A surface made mostly of loops poses an awkward problem of recognition. The site on this eukaryotic glutathione peroxidase mixes aromatic and aliphatic side chains with amides, a lysine and stretches of backbone. A partner has to cover the greasy parts while leaving the polar groups either paired or in water, and here that partner is a helical minibinder of 77 residues.

The target sequence is: MATSTQPQSIHDFTVKDAKGDDVDLSIYKGKVLLIVNVASQCGLTNSNYTELTTLYQKYKDQGLEILAFPCNQFGSQEPGSNEEIQNFVCTRFKAEYPIFDKVDVNGATAAPIYKFLKSAKGGLFGDGIKWNFSKFLVDKEGKVVDRYAPTTSPLSIEKDVKKLLEKA

The binder starts as: GEEEEELIREAEELFFYIYDAVEESAKRDEELTEEEIREILERIAEQYEKMKEYKAFANLLEALEDFREYMEELLRR

Modelled complex:
Amino acid sequence: MATSTQPQSIHDFTVKDAKGDDVDLSIYKGKVLLIVNVASQCGLTNSNYTELTTLYQKYKDQGLEILAFPCNQFGSQEPGSNEEIQNFVCTRFKAEYPIFDKVDVNGATAAPIYKFLKSAKGGLFGDGIKWNFSKFLVDKEGKVVDRYAPTTSPLSIEKDVKKLLEKA
Amino acid sequence: GEEEEELIREAEELFFYIYDAVEESAKRDEELTEEEIREILERIAEQYEKMKEYKAFANLLEALEDFREYMEELLRR
Repeated sequence: MATSTQPQSIHDFTVKDAKGDDVDLSIYKGKVLLIVNVASQCGLTNSNYTELTTLYQKYKDQGLEILAFPCNQFGSQEPGSNEEIQNFVCTRFKAEYPIFDKVDVNGATAAPIYKFLKSAKGGLFGDGIKWNFSKFLVDKEGKVVDRYAPTTSPLSIEKDVKKLLEKA
Repeated sequence: GEEEEELIREAEELFFYIYDAVEESAKRDEELTEEEIREILERIAEQYEKMKEYKAFANLLEALEDFREYMEELLRR
């Protein structure tokens, strides 16, 4: 289905939380966002979640939010229910940032937020998401300002996060 | 199945190898050599052939095509 909407900001989107309830992303106005597609059974899982939690704990009170979207499109490495995913991430990695409803990030069934993210910032090898733990950085106005490969560690993004947080 | 899981693991290793090779090239400000690019292209082609009959791998196959296009563009320079 082709969309007729031309969103200008991440804040124009509504997504589903883990319970299936609507979350209007305008609640994140004024926050710097790191948006990550995640998986529980990936070689990158332990390091990324550990570092995402470290980054969040350091900057959450300064206005960083991490939006995690489980996705099963890359090797079926996120097969669990939303409840199972939430329990795993929160128990194992002490994640306090939101874990949303599982989504597709590529193809005709890609979530509208991911169609927007990909169109706003392409990757080195084109717009499509290539693997688990691709990252998008969003400023306080909801503009997508950068994109990072799966192999880019969350802590290596800290300098960019800090720069956006320090802007008035 | 077990064969599909092995193909997924192989694809992951190849994807990370490609990302690492490009990142290393950028860090050293040294372009990949034609030999390195052709070796990567050969691995992409081999992985694609193993996986192309599995509809479940559509996203992985698209990634392989994107990597191939990038590498072929480098050869045109």

All structures here are computed, and every verdict on binding is a prediction drawn from a modelled interface, with nothing measured.

The binder presents its first and third helices to the site. Its I18, Y19, V22, D66, F67 and Y70 gather around the target's F125, which has L124 and K130 nearby. Its E12, F15, F16 and L60 meet the target's W131. Each candidate is made from the best design so far, the incumbent, and compared with it.

The first candidate, Y70W, is predicted to weaken binding sharply. The binder's tyrosine, on the third helix, lies against L124 and F125 of the target. Tryptophan keeps both partners and adds a hydrogen bond to the L124 backbone, while the binder's I8 gains contact with the target's W131. These contacts do not explain the loss, and Y70 stays.

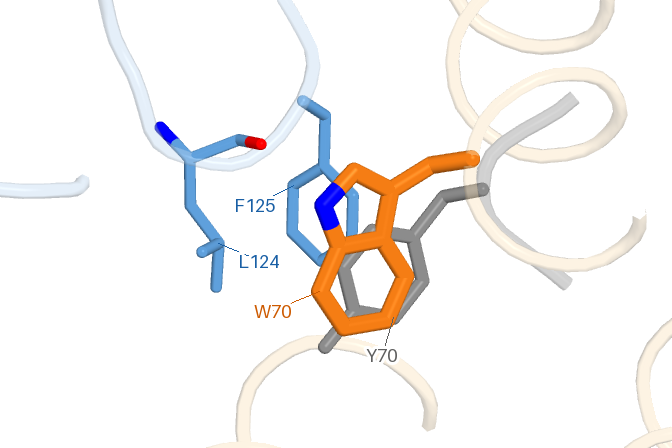
Y70W beside the target's L124 and F125, with the old side chain gray, the new one orange and target residues blue. Each close-up shows one of several predicted models, with close polar atoms joined by dashes; a bond that most other predictions lack is treated as absent in the text.

D66W comes out far behind in the prediction. The binder's aspartate, also on the third helix, touches the target's F125 and forms a salt bridge with its K130. With tryptophan there, the model cannot place the binder reliably. Losing the charge pair and adding a bulky ring are both plausible causes.

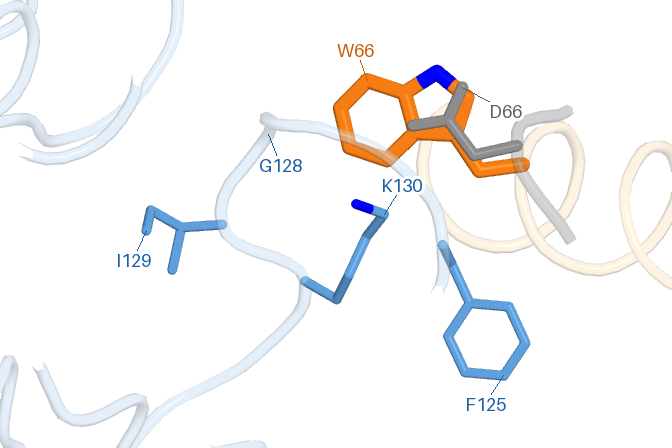
D66W with the target's F125, G128, I129 and K130.

At the next position, F67W is predicted to weaken binding greatly. The binder's phenylalanine rests against F125 and K130 of the target, whereas the tryptophan version has no dependable docked arrangement. Aromatic character alone is evidently insufficient, perhaps because the larger indole does not fit the space.

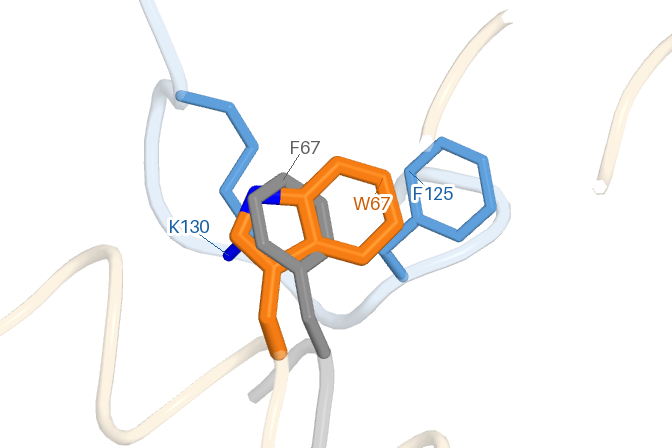
F67W with the target's F125 and K130.

V22I leaves predicted binding about where it is. Valine and isoleucine at this position on the first helix both touch the target's L124 and F125. The extra carbon seems to be tolerated without adding anything useful, so the incumbent keeps its valine.

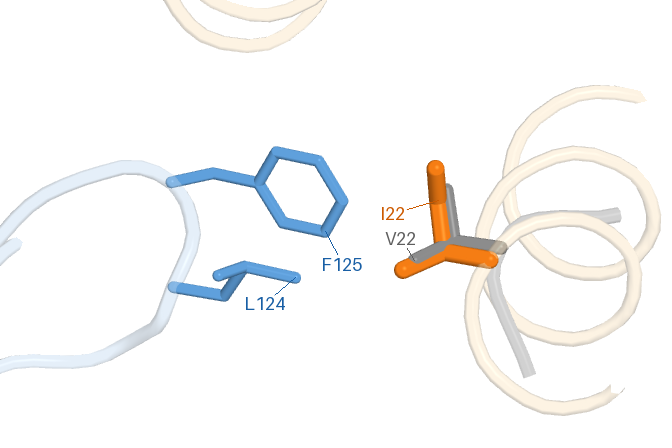
V22I with the target's L124 and F125.

The combination V22I/F67E/Y70W falls far behind in the prediction. All three original side chains touch the target's F125, and with them replaced the binder's placement becomes uncertain. V22I is neutral alone and Y70W is already costly, so the share due to the glutamate cannot be read from this candidate.

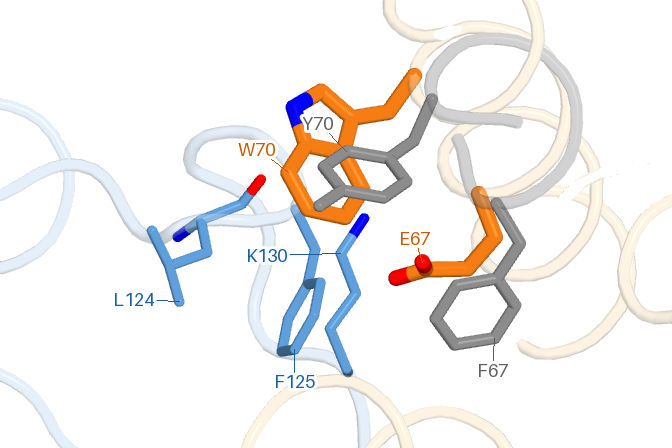
F67E and Y70W with the target's L124, F125 and K130.

For F67R, the prediction is much weaker binding. The ring that meets the target's F125 and K130 gives way to a flexible cation, and no trustworthy complex emerges. A positive charge is probably ill suited to a mostly nonpolar contact beside a lysine.

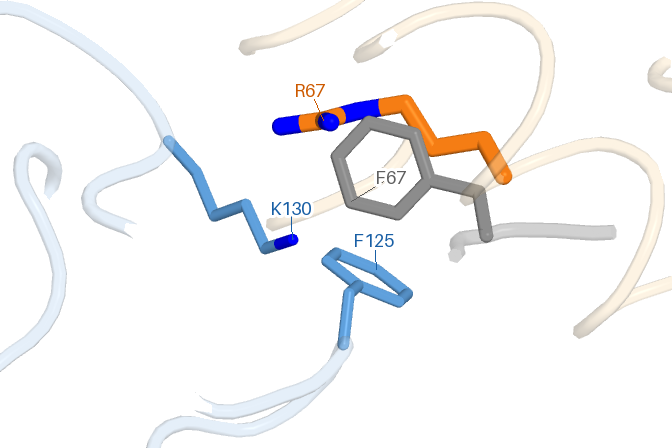
F67R with the target's F125 and K130.

F67L also comes out behind in the prediction, though by less. Leucine still reaches the target's F125 but loses K130. This suggests that a nonpolar side chain preserves part of the interaction, while the flat phenyl ring is better shaped to span both target residues. The starting design remains the incumbent.

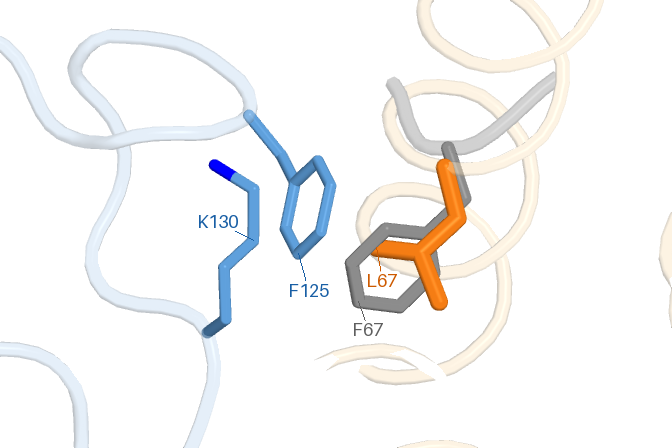
F67L with the target's F125 and K130.

I8V is predicted to strengthen binding. Near the start of the binder's first helix, isoleucine touches the target's G75, and valine touches both G75 and W131. Since the smaller residue gains a partner, trimming it may let the helix settle more comfortably against the target. This candidate becomes the incumbent, and V8 is carried forward.

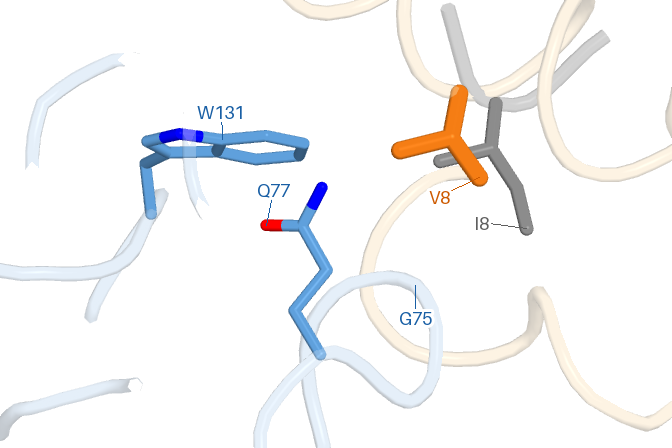
I8V with the target's G75, Q77 and W131.

With F16M/E23P/F67R, predicted binding weakens severely. On the binder's first helix, F16 lies against the target's L44, W131 and T151, and E23 only grazes A149 and T151. The mutant cannot be docked with any certainty. Proline tends to disrupt a helix, but F67R does comparable harm alone, so the result says little about the other two mutations.

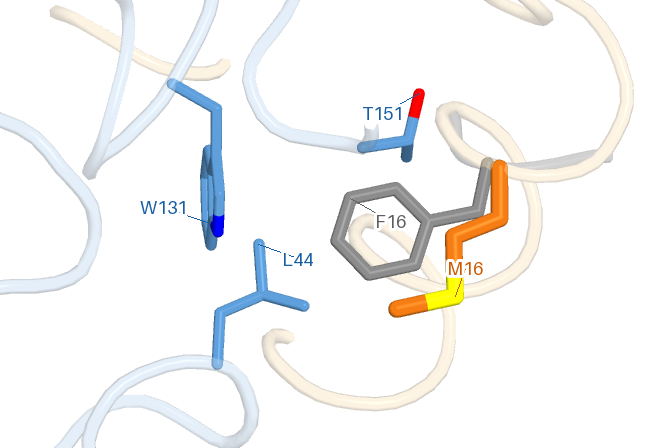
F16M with the target's L44, W131 and T151.

F16I comes out ahead in the prediction. Isoleucine retains the target's L44 and T151 and gives up W131, while the binder's V8 picks up the target's Q77. A compact aliphatic group may fit between the leucine and threonine better than a ring does, allowing a small shift of the helix. The new incumbent carries I8V/F16I.

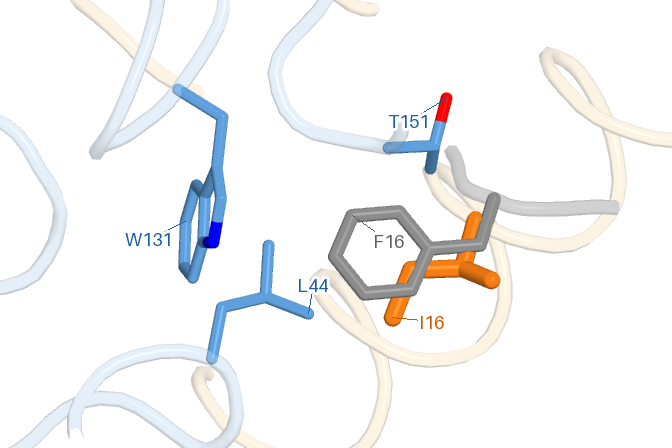
F16I with the target's L44, W131 and T151.

L60M finishes roughly level in the prediction. On the binder's third helix, leucine touches the target's F74 and W131, and methionine exchanges F74 for G75 while keeping W131. One nonpolar contact appears to stand in for another, and the mutation is not retained.

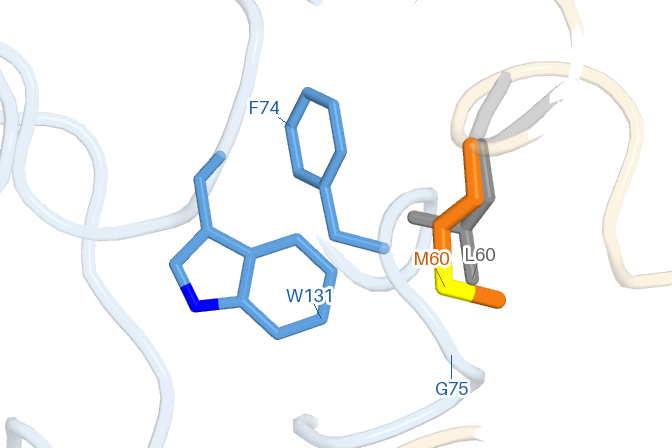
L60M with the target's F74, G75 and W131.

A63Y is predicted to weaken binding by a wide margin. The binder's alanine, a turn further along, sits against the target's K130. Tyrosine keeps that contact, reaches the target's F74 and hydrogen-bonds to its N106, and the binder's E12 gains a bond to the target's Q77.

However, the binder's N59 loses its close contact with the target's Q73 and F74, and V8 loses Q77. The large ring probably wins its own interactions by displacing its neighbours, so the alanine stays.

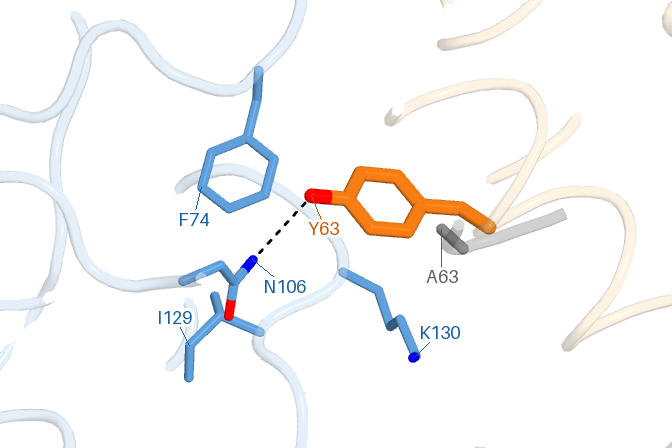
A63Y with the target's F74, N106, I129 and K130.

The prediction puts E6R/E23L/L60E ahead. Binder position 6 has no lasting contact with the target as either residue. At position 23, a glutamate that only brushes the target's T151 becomes a leucine resting on L124, extending the nonpolar patch. At position 60, glutamate gives up the target's F74, keeps W131 and hydrogen-bonds to the backbone of G75, whose NH can serve a carboxylate as it cannot a leucine.

Elsewhere, the binder's E12 gains a hydrogen bond to the target's Q77, and N59 loses Q73. Both new side chains at the interface make chemical sense, but none of the three mutations is tested alone, so the credit belongs to the set. All three join the incumbent.

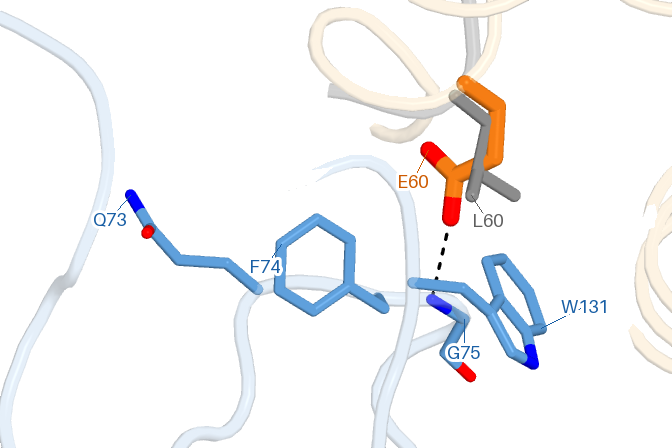
L60E with the target's Q73, F74, G75 and W131.

E12W/Y19W/V22F, all on the first helix, comes out a long way behind in the prediction. The binder's E12 hydrogen-bonds to the target's G43 backbone, Q77 and W131. Tryptophan trades these bonds for contact with L44, W131, P150 and T151. The binder's W19 keeps the tyrosine's partners, F125, K130, A149, P150 and T151, and its F22 keeps L124 and F125.

The binder's N59 regains the target's Q73, but V8 loses Q77 and I16 loses both L44 and T151. Lost hydrogen bonds and crowding by larger rings could each contribute, and this candidate does not separate them.

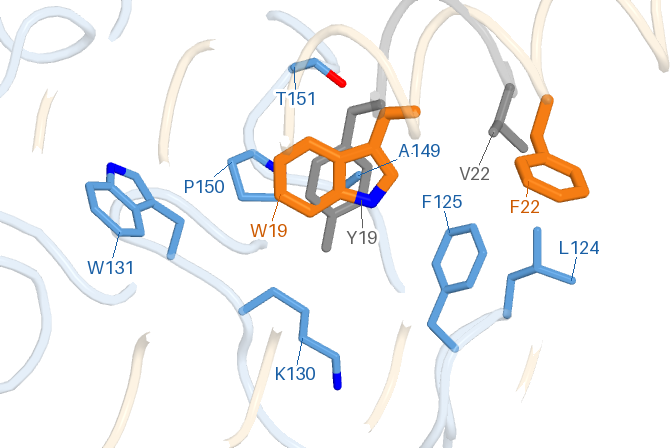
Y19W and V22F with the target's L124, F125, K130, W131, A149, P150 and T151.

I18N is predicted to weaken binding drastically. This isoleucine on the binder's first helix lies against the target's F125, and with asparagine the model finds no convincing way to seat the binder. An amide is likely a poor partner for that ring, and it may also unsettle the binder's own helix.

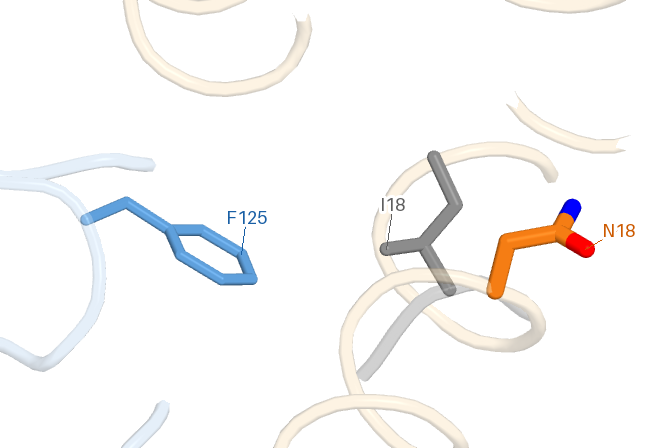
I18N with the target's F125.

F67E, now by itself, trails far behind in the prediction. Glutamate still touches the target's F125 but loses K130, and no salt bridge forms despite their opposite charges. The binder's Y19 loses the target's K130 and A149, and its V22 loses F125. New contacts from the binder's D20 to T151 and from N59 to the Q73 backbone do not compensate. Together with the other substitutions here, this suggests that the phenyl ring supports the fit of the surrounding cluster.

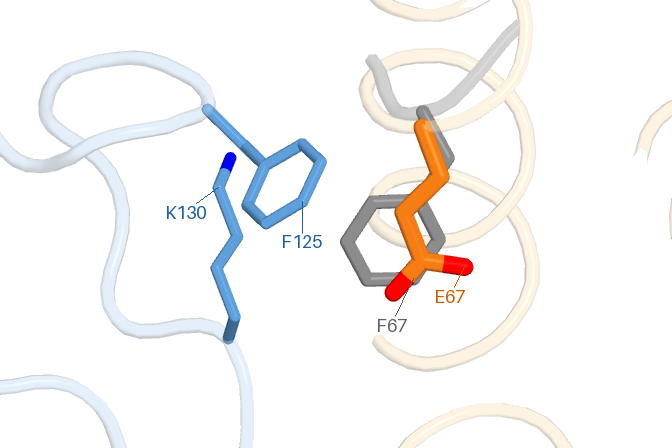
F67E with the target's F125 and K130.

The charge reversal E12K is predicted to weaken binding substantially. Lysine still lies against the target's W131, but the hydrogen bonds to G43, Q77 and W131 are gone. The binder's V8, I16 and A63 also lose the target's Q77, L44 and K130, respectively. A carboxylate accepts hydrogen bonds and an ammonium group cannot, which probably explains the loss, and tryptophan at this position forfeits the same bonds.

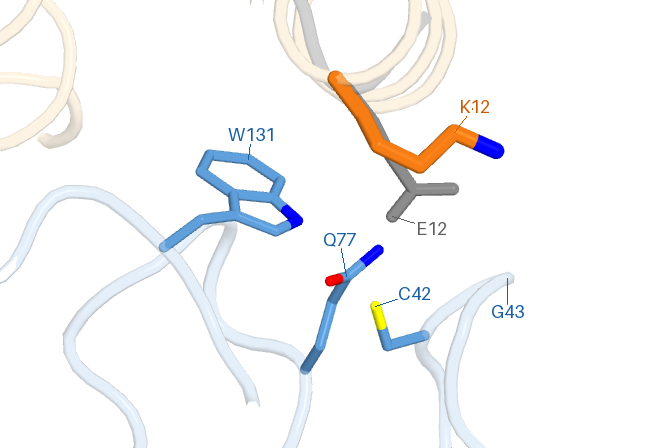
E12K with the target's C42, G43, Q77 and W131.

The best design overall is therefore E6R/I8V/F16I/E23L/L60E. It comes out far ahead of the start in the prediction, and its interface is modelled with confidence.

Its sequence is: GEEEERLVREAEELFIYIYDAVLESAKRDEELTEEEIREILERIAEQYEKMKEYKAFANELEALEDFREYMEELLRR

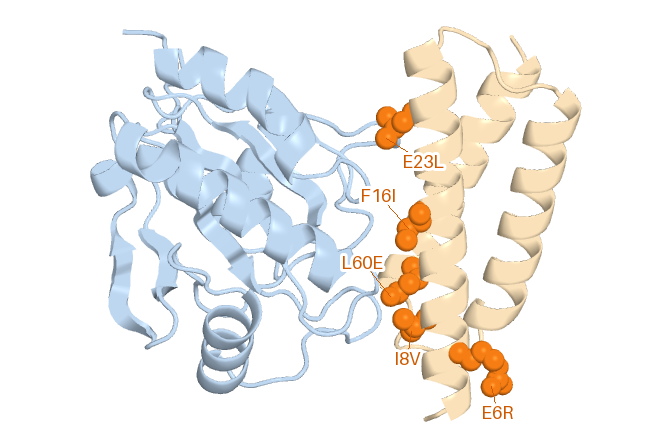
The final complex, with the target pale blue, the binder pale orange and the side chains that differ from the start as orange spheres.

For this target, the predictions favor a closely fitted nonpolar cluster around its L124 and F125, supplied by the binder's I18, Y19, V22, L23, F67 and Y70. Phenylalanine is preferred at 67 over every alternative tried, tyrosine over tryptophan at 70, and isoleucine over asparagine at 18, while 22 accepts valine or isoleucine. Beside the target's K130, they favor an aspartate at binder position 66 and a small residue at 63.

Around the target's W131, which the binder's F15 helps cover, they favor a glutamate at 12 to accept hydrogen bonds, flanked by compact branched residues, valine at 8 and isoleucine at 16. Position 60 takes leucine or methionine about equally, and the best design has a glutamate there bonded to the target's G75 backbone, although its separate benefit is unknown. The changes to avoid are larger rings at 63, 66, 67 and 70, polar or charged groups at 18 and 67, and loss of the carboxylate at 12, even when the replacement makes new contacts of its own.